# Editing a minibinder against Clostridium flavodoxin

The starting design was a 70-residue helical minibinder modelled against flavodoxin from Clostridium.

Target: MNSLVVFSSLTGNTEKIARIIYENIPFKKDIFNASENFNLNSYDLIGIGYWVNKGTCDDKIEEIISSLHNKKIILFGTLGAKDSGNYYESIKMRIETLVSKDNIILGHFLCQGKIDKRLTERYKEMLKKNPNDEHIVEQLKNHEEAKVHPNQDDMENAKKLVEDIFKKVN

Starting binder: SSKRFLKELAERLKAASKDERESVLVEFLNMQPNEDLDDEDELIFIYEMYFAVKDGNFKRYRELLKELEQ

Modelled complex:
Amino acid sequence: MNSLVVFSSLTGNTEKIARIIYENIPFKKDIFNASENFNLNSYDLIGIGYWVNKGTCDDKIEEIISSLHNKKIILFGTLGAKDSGNYYESIKMRIETLVSKDNIILGHFLCQGKIDKRLTERYKEMLKKNPNDEHIVEQLKNHEEAKVHPNQDDMENAKKLVEDIFKKVN
Amino acid sequence: SSKRFLKELAERLKAASKDERESVLVEFLNMQPNEDLDDEDELIFIYEMYFAVKDGNFKRYRELLKELEQ
């Protein structure tokens, strides 16, 4: 099964996960940043790595997903928010609706990633203008928790997902 | 995209009761990206709506909602 991993990553969060997914695919495989030149047509299995933007995958990956037909797909991504209730599952379900039904989704991984420090500084400035606002304070707490992600447990969980997908093959 | 995101926000706010507006705005504020500096003006705009709702400034809220729909 000729395999490709393609990922969008601006600050490296999704790239860390992409390389774990790539390393654990048990077939002939290639890896590209979504900004590079590649041809989807020659691959049977596509690993697709996004970062969450405004409740769905980033625009670059959305464009790639919309072009996929008759492929086996592994979805993976990173987001800044920690999981709460069914939040990660709801994000994964929303992103899966972007995938044409002639594809087969083999698995979907999502984990927290580090938030850009420039966004953190923006929230700190807004807090100065609105001291003690509980929502801005909670966002800054989430930014602090995100600093260590993707961590070693996240990478091990991504590895386990790929191993479980291909366990029947091996 | 930003246009799809803001259109969805406007639709959700118009469907919301007064008691629900704050929670809708918080939901959308929580969707900030982890890998890009998003539109700073967009973030500031949504926070202005949030504070208008929290302060009970319904005139300001309606003005901002009209701008959001454009």

The loop between the binder's second and third helices lay against target Thr11, Trp51 and Asp116. All three helices touched target Lys54, and the third also met target Tyr123 and His135.

All structures and outcomes here were computed, without experimental confirmation. Each variant was built on and compared with the best design so far, called the reference.

## N34T

Binder loop residue Asn34 hydrogen-bonded to target Thr78 and Asp116 and touched Leu79, Gly80 and Ile115. The predicted effect of N34T on binding was favorable, and it was kept. Threonine retained the backbone bond to target Asp116 and traded Thr78 and Leu79 for Leu119. Its methyl group may suit these nonpolar surroundings.

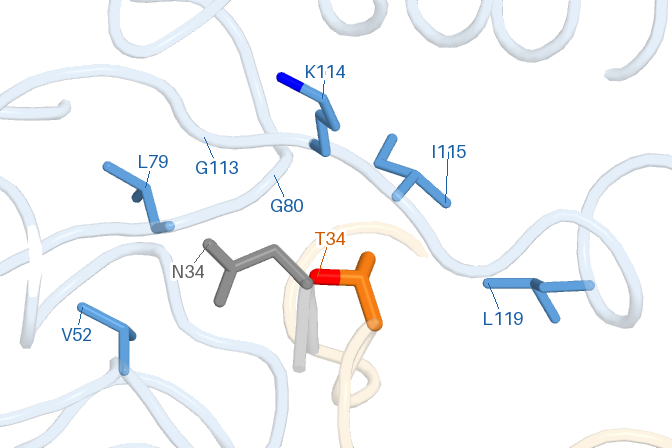
N34T, with the old side chain gray, the new one orange, and target residues including Gly80, Ile115 and Leu119 blue. Dashes in these pictures mark polar contacts in a single prediction; some don't hold up in repeat predictions, and the text doesn't count them.

## S2T, E35R and Y50H

Binder Ser2 hydrogen-bonded to target Lys54, Glu35 to Thr11 and Asn13, and Tyr50 to Asp133. As modelled, the edits appeared to impair binding and were dropped. Thr2 and His50 kept their bonds, but Arg35 only grazed the target, suggesting that this site prefers a hydrogen-bond acceptor.

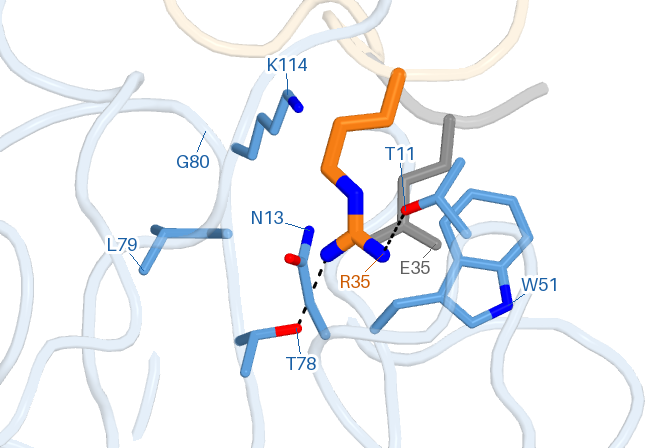
E35R beside target Thr11, Asn13 and Trp51.

## F5Q, L29Y, T34Q and F51S

Binder Phe5 touched target Lys54, Leu29 met His135, Thr34 met Ile115, and Phe51 met Ile136. With these edits, the design was predicted to bind far less readily. It could not be placed reliably, so contacts offered no explanation.

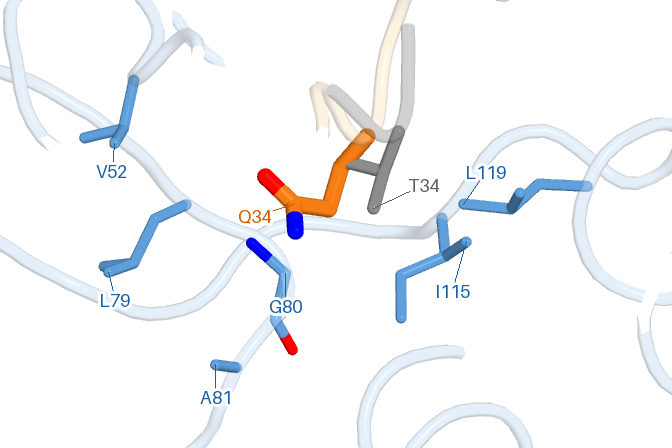
T34Q near target Gly80, Ile115 and Leu119.

## V26E

Val26, in the binder's second helix, rested against target His135. V26E was expected to come out behind the reference. Glutamate kept that contact, while binder Tyr47 lost its bond to target Tyr123, so the cost may have been indirect.

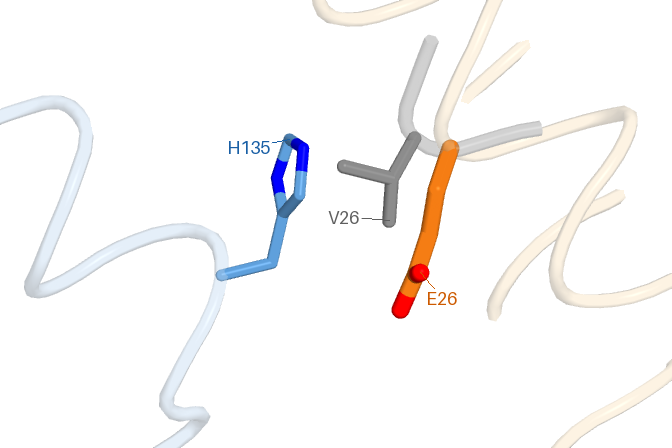
V26E beside target His135.

## R4E, N30D, E35D and E40D

Binder Arg4 and Glu40 formed salt bridges with target Glu62 and Arg122; Asn30 bonded to target Gln139, and Glu35 to Thr11 and Asn13. This variant's predicted hold was weaker. Asp30 and Asp40 kept their partners, but Glu4 lost its bridge and the shorter Asp35 missed target Asn13. Either loss could have mattered.

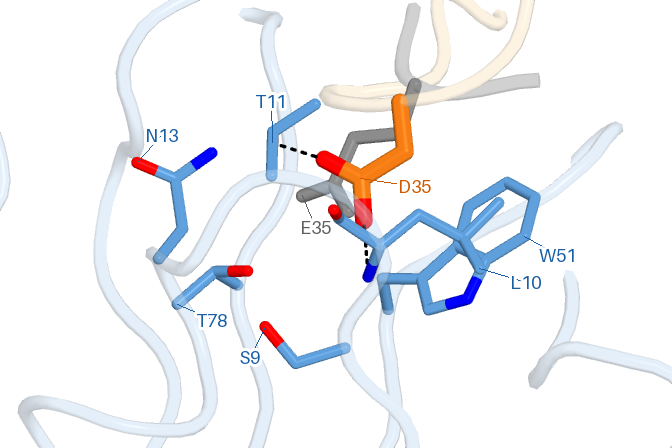
E35D near target Leu10, Thr11 and Asn13.

## S2P, E42K and Y47F

Binder Ser2 and Glu42 engaged target Lys54, while Tyr47 hydrogen-bonded to target Tyr123 and His135. The computed verdict was strongly unfavorable. All these polar contacts vanished, plausibly because proline and phenylalanine lack hydroxyls and lysine repels lysine.

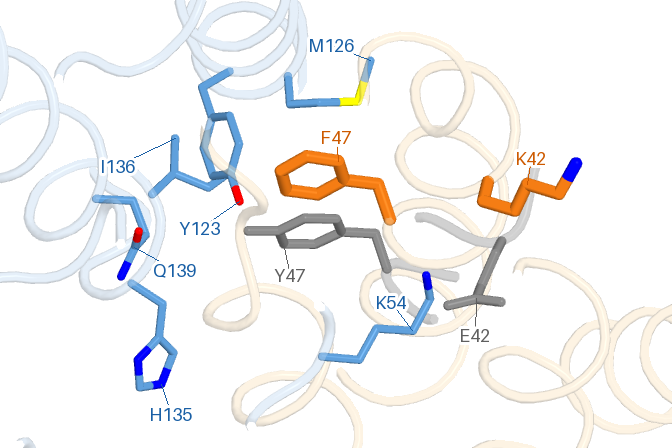
Y47F and E42K with target Lys54, Tyr123 and His135.

## V26E, Q32L and P33T

Binder Val26 touched target His135, Gln32 had no steady partner, and Pro33 touched target Lys54. Modelled together, the edits appeared to enhance binding, and all were kept. Leu32 now lay against target Lys54, while Thr33 reached Gly80, Ala81 and Ile115 and bonded to Gln139. Since V26E alone had hurt, the other edits probably supplied the gain by reseating the loop.

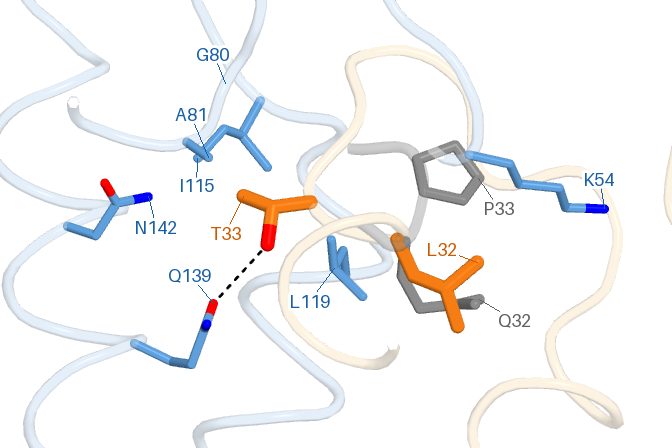
P33T and Q32L near target Lys54, Ile115 and Gln139, with the old binder overlaid on the new pose.

## S2Q, L29N, T34Y and E40D

Binder Ser2 contacted target Lys54, Leu29 met His135, Thr34 met Asp116, and Glu40 met Arg122. The edited design was predicted to bind much less readily. Tyr34 lay against target Trp51 and Val52, and both it and binder Leu37 lost backbone bonds to Asp116. The bulky ring may have displaced the loop.

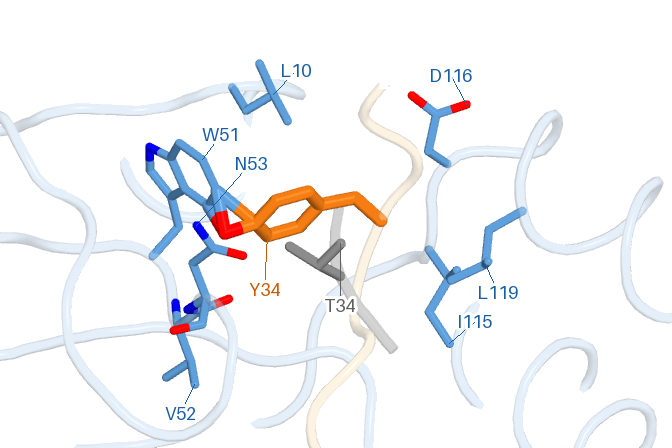
T34Y among target Trp51, Val52 and Asp116.

## F5Q

Phe5, in the binder's first helix, leaned on target Lys54. F5Q was expected to fall far behind the reference. Glutamine still touched that lysine, but binder Thr33 and Thr34 lost bonds to target Gln139 and Asp116. The ring perhaps steadied the whole binding arrangement.

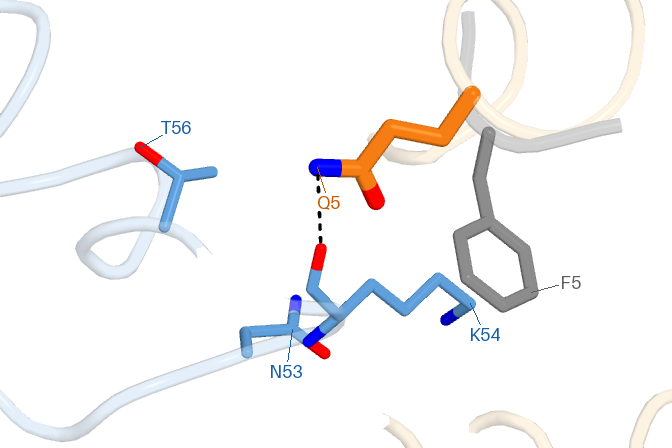
F5Q beside target Asn53, Lys54 and Thr56.

## S2Y, F5Q, E26H and E35N

Binder Ser2 and Phe5 contacted target Lys54, Glu26 touched His135, and Glu35 bonded to Leu10, Thr11 and Asn13. The variant's modelled hold was far weaker. No dependable placement emerged, though F5Q, damaging alone, probably contributed.

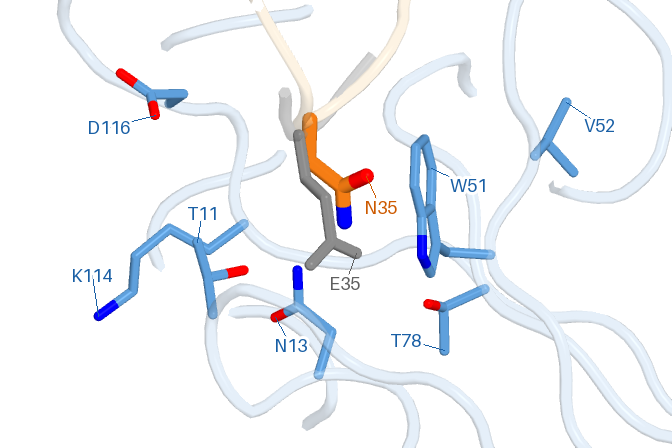
E35N near target Thr11, Asn13 and Trp51.

## R4Y, E8D and L37D

Binder Arg4 and Glu8 paired with target Glu62 and Arg94; Leu37 touched target Leu119 and made backbone bonds to Asp116 and Arg118. The prediction was unfavorable. Both first-helix bridges disappeared, and Asp37 exchanged those backbone bonds for bridges to target Arg118 and Arg122, which apparently did not compensate.

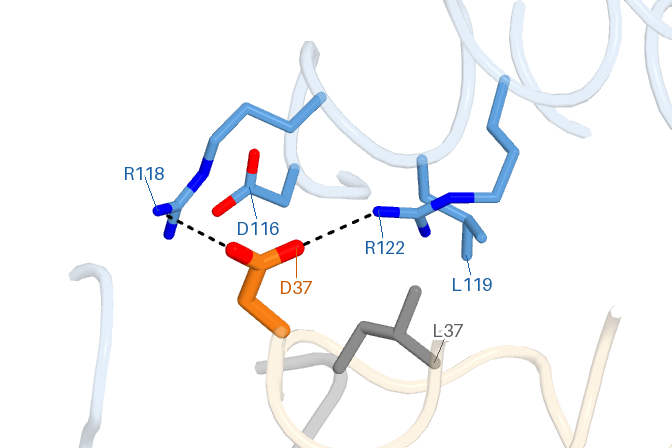
L37D with target Asp116, Arg118 and Arg122.

## T33S, D36E and K54G

Binder Thr33 touched target Gly80, Ala81 and Ile115, Asp36 paired with target Arg118, and the binder's own Lys54 paired with target Asp133. In the model, these edits greatly impaired binding. Both salt bridges were lost, as was the packing at binder position 33, perhaps for want of threonine's methyl group.

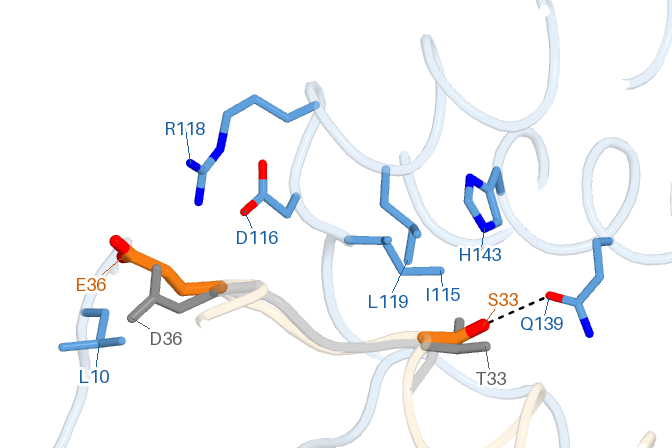
T33S and D36E near target Leu10, Ile115 and Arg118.

## I44L

Ile44, in the binder's third helix, only brushed target Arg122. With I44L, the design was predicted to bind about as before, and the reference stood. Leucine made fuller contact with that arginine, apparently to little benefit.

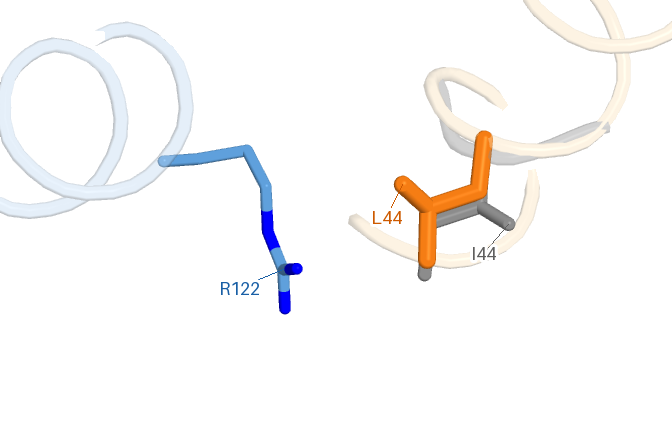
I44L beside target Arg122.

## S17K, L29A, D36L and L37A

Binder Ser17 had no steady partner, Leu29 touched target His135, and Leu37 touched Leu119. Binder Asp36 paired with target Arg118 but sat near Asp116. The variant was expected to come out ahead and became the reference. Lys17 stayed free, Ala29 made only slight contact, Leu36 touched target Leu10, and Ala37 preserved the backbone bonds. Relieving repulsion between the aspartates may have helped, though no edit was isolated.

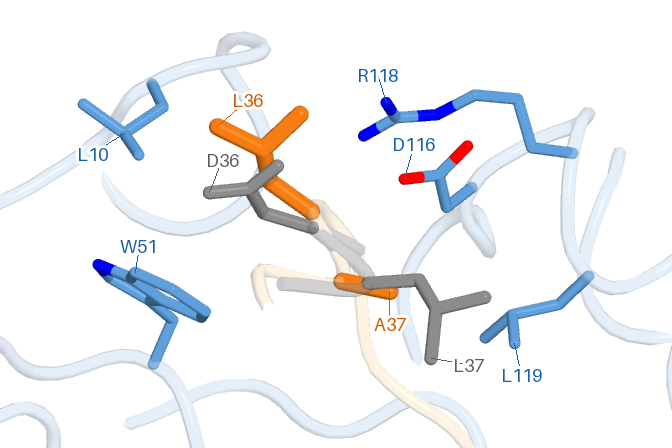
D36L and L37A among target Leu10, Asp116 and Leu119.

## L36Y, D41E and I44L

Binder Leu36 touched target Leu10, Asp41 lacked a steady contact, and Ile44 touched target Arg122. This variant's predicted hold was stronger, and all its edits were kept. Tyr36 spanned target Leu10 and Trp51, Glu41 remained free, and Leu44 stayed on Arg122. With I44L neutral earlier, aromatic packing was a likely but unproven cause.

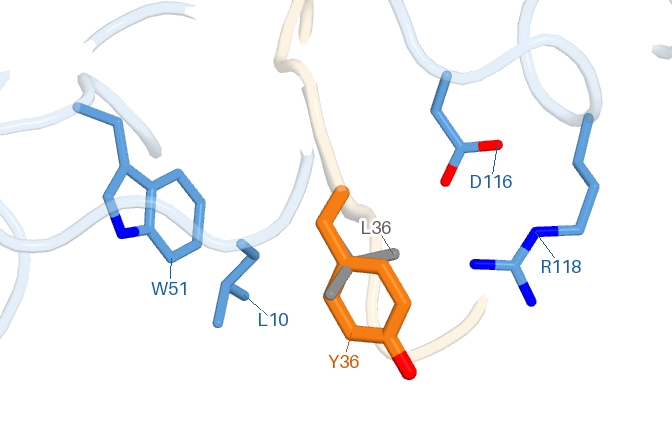
L36Y beside target Leu10 and Trp51.

## F5Y, T33N, Y36D and E42Y

Binder Phe5 and Glu42 engaged target Lys54, Thr33 touched Ile115, and Tyr36 covered Leu10 and Trp51. The computed effect was strongly unfavorable. Tyr5 shifted to target Gly55 and Arg94, Tyr42 could not keep the salt bridge, and Asp36 put charge against nonpolar partners. These changes may have outweighed new hydrogen bonds from binder Asn33.

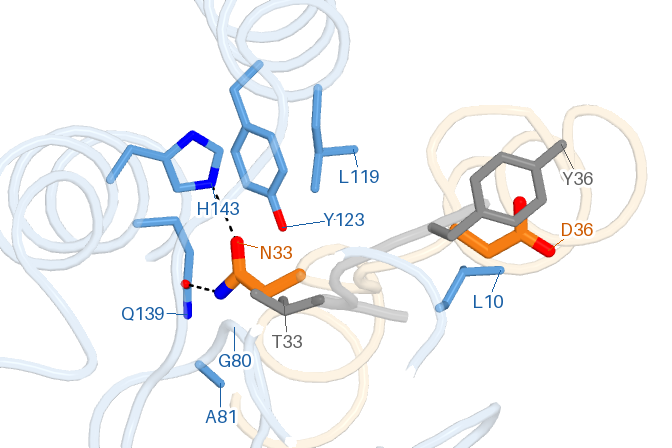
T33N and Y36D near target Leu10, Gln139 and His143.

## The final design

The best design came from the L36Y, D41E and I44L variant and was predicted to bind far better than the start. It also carried S17K, V26E, L29A, Q32L, P33T, N34T and L37A.

Final binder: SSKRFLKELAERLKAAKKDERESVLEEFANMLTTEYADDEEELLFIYEMYFAVKDGNFKRYRELLKELEQ

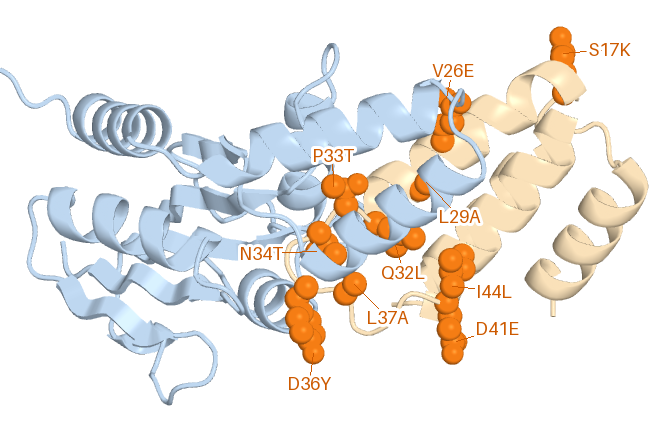
The final complex, with the target pale blue, the binder pale orange and side chains that differ from the start as orange spheres.

## What this target wants

The predictions favored a closely fitted binder loop: threonines at 33 and 34 near target Ile115 and Asp116, glutamate at 35 reaching Thr11 and Asn13, tyrosine at 36 over Leu10 and Trp51, and a nonpolar residue at 37, where alanine sufficed.

On the helices, they favored keeping binder Phe5, Ser2 and Glu42 around target Lys54, Tyr47 against target Tyr123 and His135, and binder Glu8 and Lys54 paired with target Arg94 and Asp133.

The clearest edit to avoid was F5Q. Larger residues at 34, replacements for Glu35 and edits that broke the loop's backbone bonds to target Asp116 also fared poorly, although most of that evidence came from combined edits.